The target was a DUF1990 domain-containing protein from Deinococcus, or possibly one domain of it. Its site was a β-sheet face of charged and aromatic side chains, flanked by a helix and a hydrophobic loop.

Target sequence: MTVYFSKPEAIALERHLETLKEAPLSFPSLEYAREHYHRDFVEFKVGQGDAAFKRAKVSLQAWSQFNLGWTFAVPQGRRLAVCINVLGLWVLAPHRMMDLRESPRYYRAVLGTLKGNPLSGVEVFEVSLSPFNEVMVRIESYAEPQGIYKLFGWWVRKLQLKVFQSFQARMTTSTVH

Starting design, a 75-residue helical minibinder: MAERILRVLEAYLEERLAMSPEEAAEYVRDSPAFRADLRRFRAKLRALGELRELDRRMRRVMRKHGVEFGLEDLD

Predicted starting complex, target first:
């Protein structure tokens, strides 16, 4: 578990991700996570039409769901470092991209956790433009708290929901503006 | 009109199920938005009297991606 006493610089996070270049996922497989871990998801409409789809896709590609001030994300290749402010300390949650699918009306990214992450499991981020002209965002997880975060499982889940809800609010507010 | 909707359905399925058979089976089972879209296709083609053709085309594309799924599997 990696914790910083002040907001870490992107370069420090990139160096940490480099040490994880060869690291395996912190869980056996996607199938194992689906079968054994707690499943949760949110799904919400963010607009209609091609322009709304492109905006939502760009937001997910930029990992905007994690850029909330009290959280932020730094990518490096197929790895992603998410940092979360918990009571003044910055907790590092490292991930690796397990899968990416992109087509004209669909986008899906699957992140798996690496060692040191407060959670073990997967997060799935999806945006779609339906044939019925609706743009839907779906965020799904199959995850379980690790280490001392098992004692705070309820609170970790509350933080996860806060991230999802904050992102949902930004997506709908941005569309209006 | 029915043929246009059926072609849109086929293109939609090809786009969404471009994954391994195991992933496609999970996606079909577990995506509420995907299943809602299928119900909307069903409503349109039911109104046009084309449910039999819908089932046939849907099964064909699903099987191409390793999934057994037909209208009886859709609530």

All structures and outcomes were computed by prediction, and none was measured experimentally. Each variant was compared with the parent sequence, the best design up to that point, and its edits were kept only if it ranked higher.

The variant E23Q, S31T, P32S, R40Y ranked lower. It removed a like-charge pairing of binder Glu23 with target Asp99, but also binder Pro32, which lay against target Phe41, and the salt bridge from binder Arg40 to target Glu134. The variant could not be placed reliably, and no single edit could be blamed.

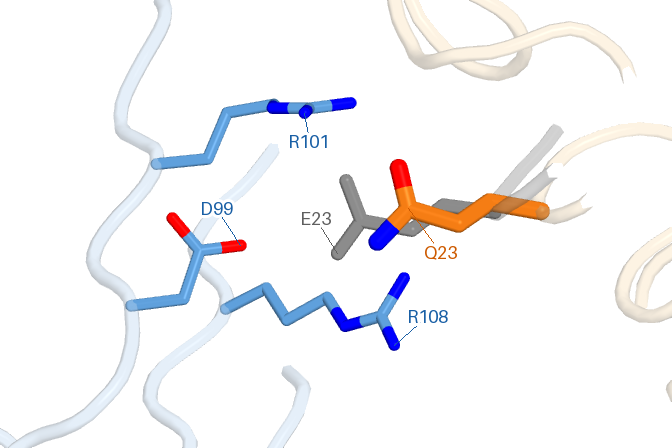
E23Q near target Asp99, Arg101 and Arg108, with the old side chain gray, the new one orange and target residues blue. These views use one predicted model apiece and draw its polar contacts as dashes; the discussion ignores those that don't recur across predictions.

E15V with R40L was predicted to bind far worse. Binder Glu15, in the first helix, had hydrogen-bonded to target Ser103 and the backbone of Arg105. Valine cannot make those side-chain bonds, nor can leucine replace the Arg40 salt bridge, although the pose was too uncertain to show which loss mattered.

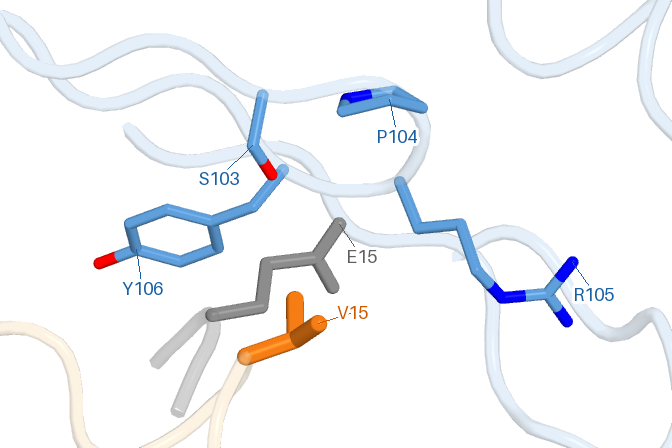
E15V beside target Ser103, Arg105 and Tyr106.

Together, R16N, A18Y, S20V and P32R ranked far lower. Binder Arg16 had rested on target Tyr106 and bonded to the Leu129 backbone, while the backbone of binder Ala18 bonded to target Arg101. Binder Ser20 had no consistent partner. Without a dependable model, the effects could not be separated.

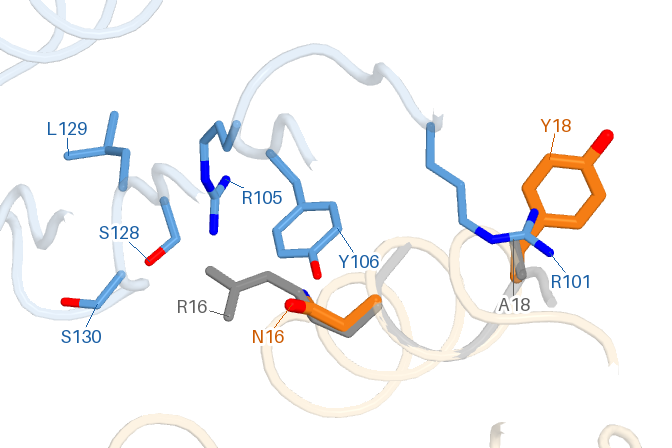
R16N and A18Y laid onto the parent's pose, near target Arg101, Tyr106 and Leu129.

R16V alone was predicted to destabilize the complex greatly, and its pose was unresolved. Valine is short, β-branched and a poor helix former, so it may have failed to reach target Tyr106 and Leu129 or disturbed the binder's first helix.

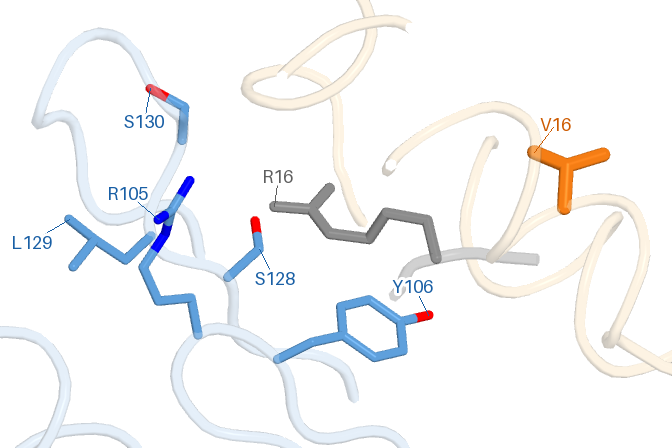
R16V superimposed on the parent's pose, beside target Tyr106 and Leu129.

The pair A33G and R40F was predicted to diminish binding sharply. Both lay in the binder's third helix, where Ala33 had touched target Glu43 and bonded to it through the backbone. Glycine may have loosened this helix, and phenylalanine could not pair with target Glu134, but no trustworthy pose supported either explanation.

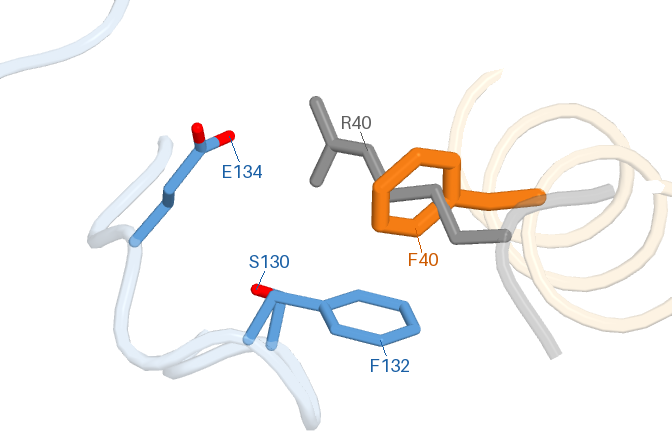
R40F near target Ser130, Phe132 and Glu134.

Combining R16Y with D37E gave a variant that ranked far lower. It replaced binder Arg16 and lengthened binder Asp37, which had leaned on target Phe132. The new contacts were uncertain, so the result did not establish whether tyrosine itself was unsuitable.

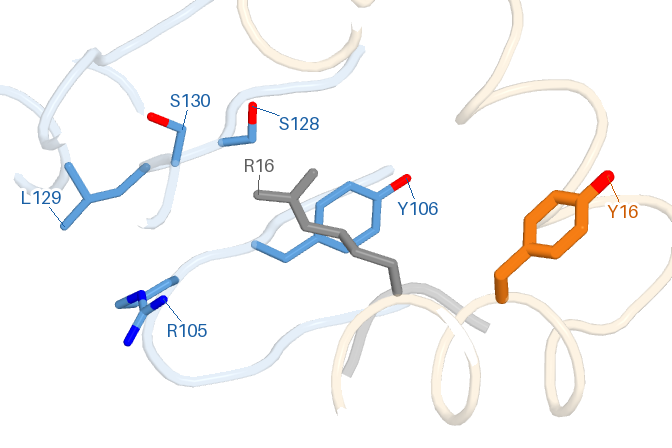
R16Y laid onto the parent's pose, near target Tyr106 and Leu129.

R16E with S31A was predicted to bind much worse, with no settled pose. Binder Ser31, in a loop, had only grazed target Arg138. The charge reversal at binder position 16 was perhaps the greater disturbance, since glutamate cannot donate a hydrogen bond to the target's Leu129 backbone.

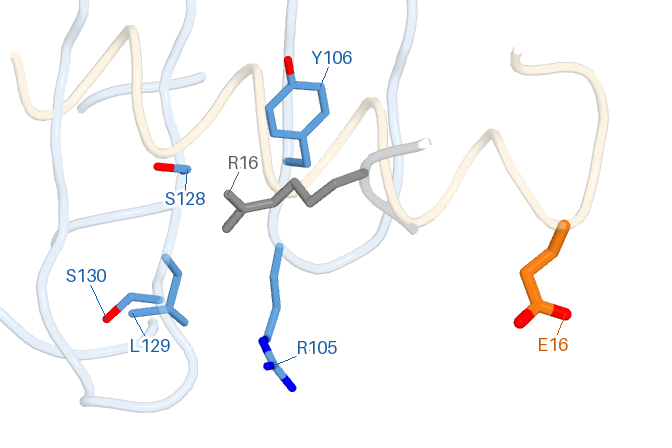
R16E overlaid on the parent's pose, beside target Arg105, Tyr106 and Leu129.

The variant Y12F, R16L, A18E, A33L ranked far lower. It removed the hydroxyl of binder Tyr12, next to target Pro131, made position 16 nonpolar and enlarged two alanines whose backbones bonded to the target. Crowding was possible, but the placement was too doubtful to tell.

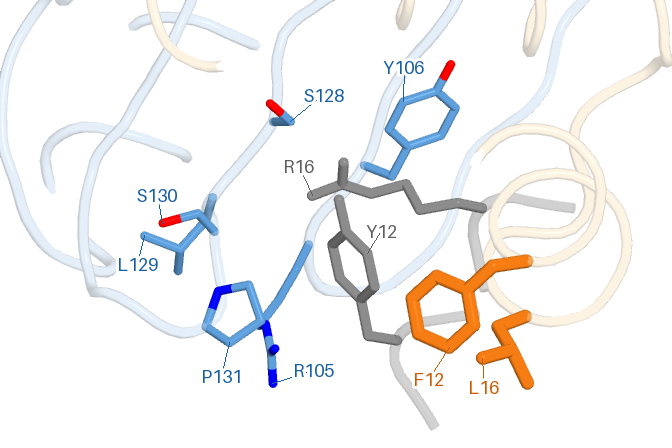
R16L and Y12F laid onto the parent's pose, near target Tyr106, Leu129 and Pro131.

E23W was predicted to boost binding and was carried forward. In the binder's second helix, a glutamate near target Asp99 gave way to an indole that nestled against target Leu30, Val122, Val124 and Tyr142. Covering this hydrophobic patch, along with relief of repulsion, probably explained the gain. Binder Met19 also reached target Arg108, while binder Pro32 left target Phe41.

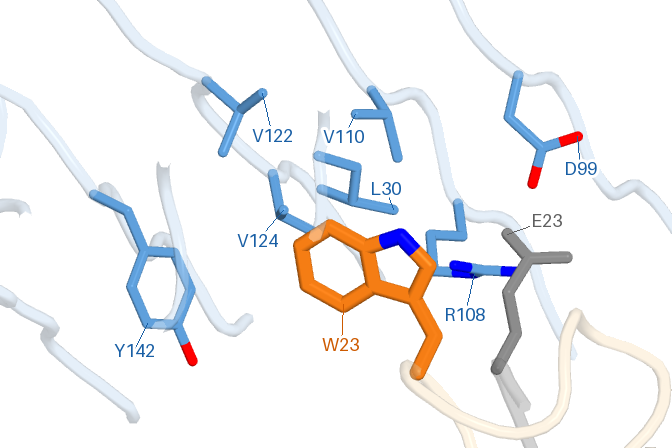
E23W among target Leu30, Asp99, Val122, Val124 and Tyr142.

S20P with E26Q ranked higher and became the parent sequence. Binder position 20 still had no steady partner. Binder Glu26 had formed a salt bridge with target Arg39 and a hydrogen bond with Tyr142, but sat near Glu140. Neutral glutamine hydrogen-bonded to target Arg34 and lay along Arg39. An amide may have suited these mixed charges, or proline may have stiffened the binder's loop.

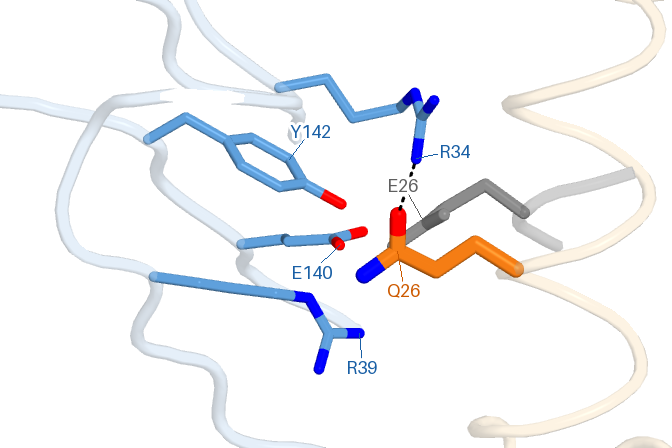
E26Q with target Arg34, Arg39, Glu140 and Tyr142.

Y27R was predicted to stabilize the complex and was retained. Binder Tyr27, in the second helix, had hydrogen-bonded to target Glu126, whereas arginine formed salt bridges with both Glu126 and Glu140. Bridging these acids apparently outweighed the nearby positive charge of target Arg138.

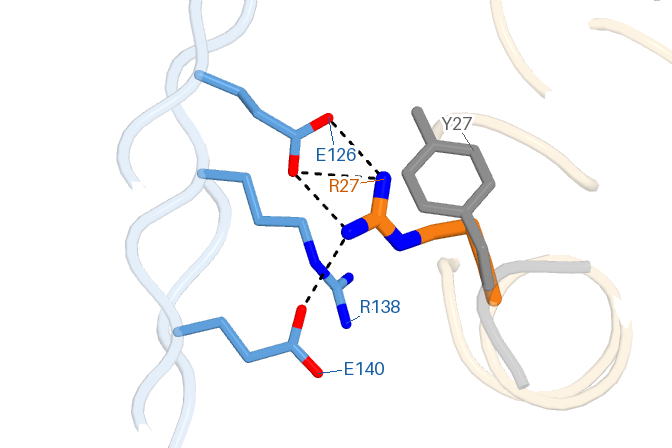
Y27R with target Glu126, Arg138 and Glu140.

R16G with A33D was predicted to bind far worse, and no reliable pose emerged. Glycine removed the binder side chain that had reached target Tyr106 and Leu129. Aspartate put a negative charge where binder Ala33 had touched target Glu43 and Met136, so repulsion may have contributed.

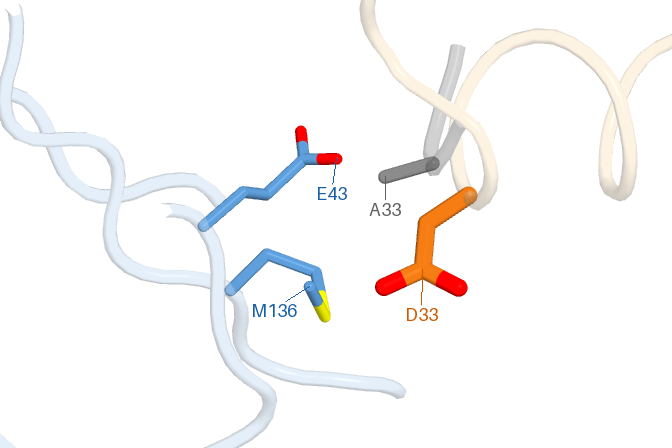
A33D beside target Glu43 and Met136.

The variant V8D, E15D, R16Y, S31D ranked higher, and all its edits were kept. Binder Asp8 stayed against target Pro131, as valine had. Binder Asp15 preserved the contacts with target Ser103 and Tyr106 and added a salt bridge to Arg101. Binder Tyr16 gave up the arginine's contacts and rested on target Arg138. Binder Asp31 traded a hydrogen bond with target Glu43 for a salt bridge to Arg138 and contact with Phe41, despite the nearby Glu43 charge.

The new salt bridges plausibly helped, although no edit was isolated. Arg16 was evidently replaceable in this setting, even though R16Y had ranked far lower with D37E in an earlier parent sequence.

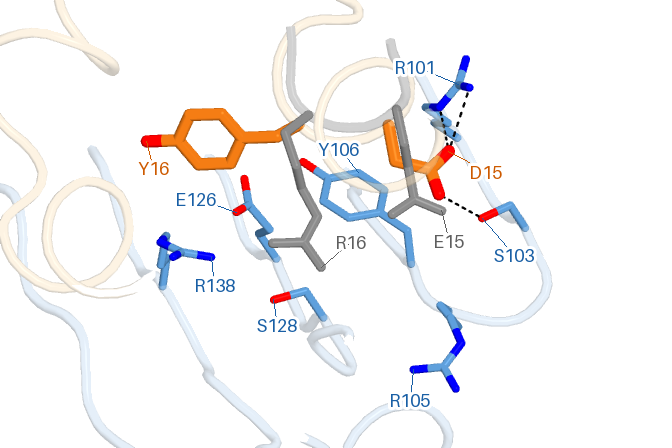
E15D and R16Y with target Arg101, Ser103, Tyr106 and Arg138.

D30S was predicted to diminish binding. Binder Asp30, at the end of the second helix, had formed a salt bridge with target Arg39. Serine kept only a hydrogen bond, suggesting that the charge mattered.

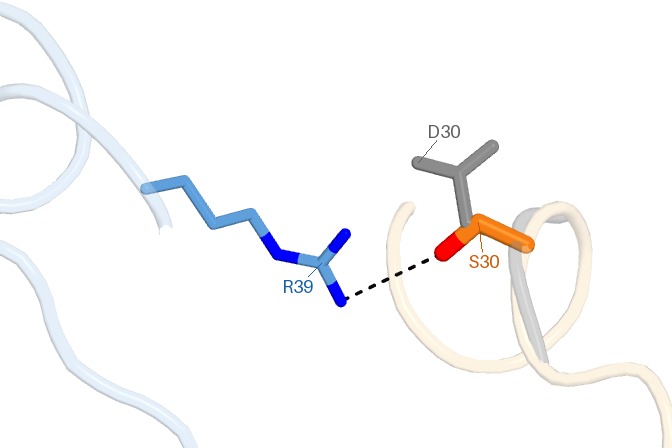
D30S beside target Arg39.

Introducing D15Q, R27K, D31Y and P32K was predicted to destabilize the complex substantially. Binder Gln15 still bonded to target Ser103 but lost the Arg101 salt bridge. Binder Lys27 paired with target Glu126 but no longer Glu140, and approached the like-charged Arg108. Binder Tyr31 hydrogen-bonded to target Glu140 but lacked the Arg138 salt bridge, while Lys32, like proline, only brushed target Glu43. The combined loss of charge pairs was the likely cause.

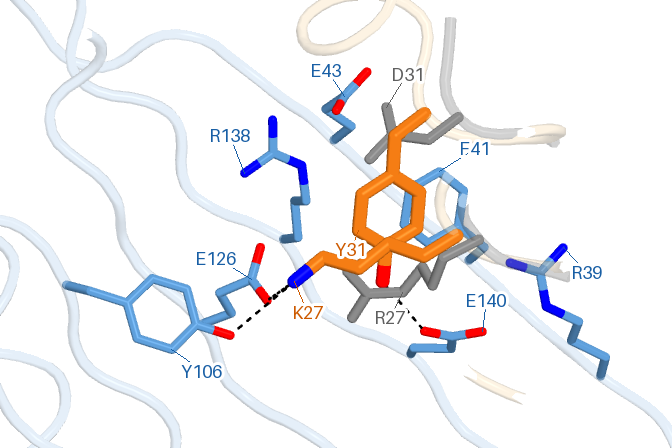
R27K and D31Y with target Phe41, Glu126, Arg138 and Glu140.

D31E ranked far lower. Binder Glu31 kept the salt bridge to target Arg138 but lost contact with Phe41 and lay near Glu140 as well as Glu43. Binder Trp23 also lost its hydrogen bond to target Glu140, and binder Tyr12 left target Ser130. The extra methylene seemed to push the charge into acidic surroundings and shift the interface.

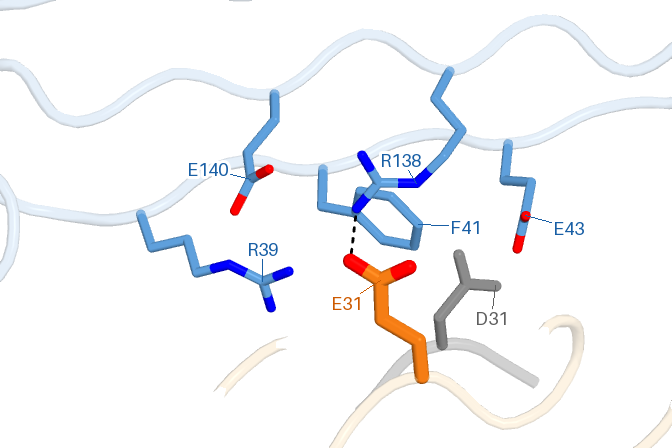
D31E among target Phe41, Glu43, Arg138 and Glu140.

The best design overall carried V8D, E15D, R16Y, S20P, E23W, E26Q, Y27R and S31D. It ranked far higher than the starting design, and its interface was predicted with confidence.

Final sequence: MAERILRDLEAYLEDYLAMPPEWAAQRVRDDPAFRADLRRFRAKLRALGELRELDRRMRRVMRKHGVEFGLEDLD

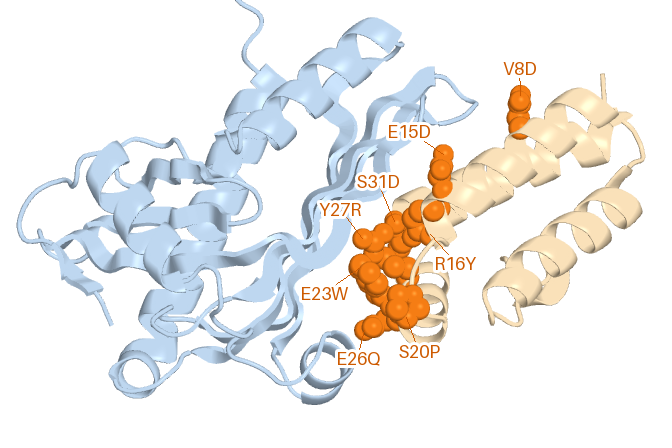
The final complex, with the target pale blue, the binder pale orange and side chains differing from the start as orange spheres.

For this target, the predictions favored a binder that covered the hydrophobic patches and matched the sheet's charges closely. Single edits supported tryptophan at binder position 23, against target Leu30 and Val124; arginine at 27, between target Glu126 and Glu140; aspartate at 30, facing target Arg39; and aspartate rather than glutamate at 31, facing target Arg138. Combined edits gave weaker support to aspartate at binder position 15, near target Arg101, tyrosine at 16 and glutamine at 26. Binder Tyr12, Asp37, Arg40, Phe41 and Lys44 enclosed the target's Pro131–Phe132 loop, although none was tested alone.

The predictions disfavored valine at binder position 16, acids crowded against the target's acids, and loss of the salt bridges at binder positions 15, 27 and 30. Every variant that replaced binder Pro32, Ala33 or Arg40 also ranked lower, though always with other edits present.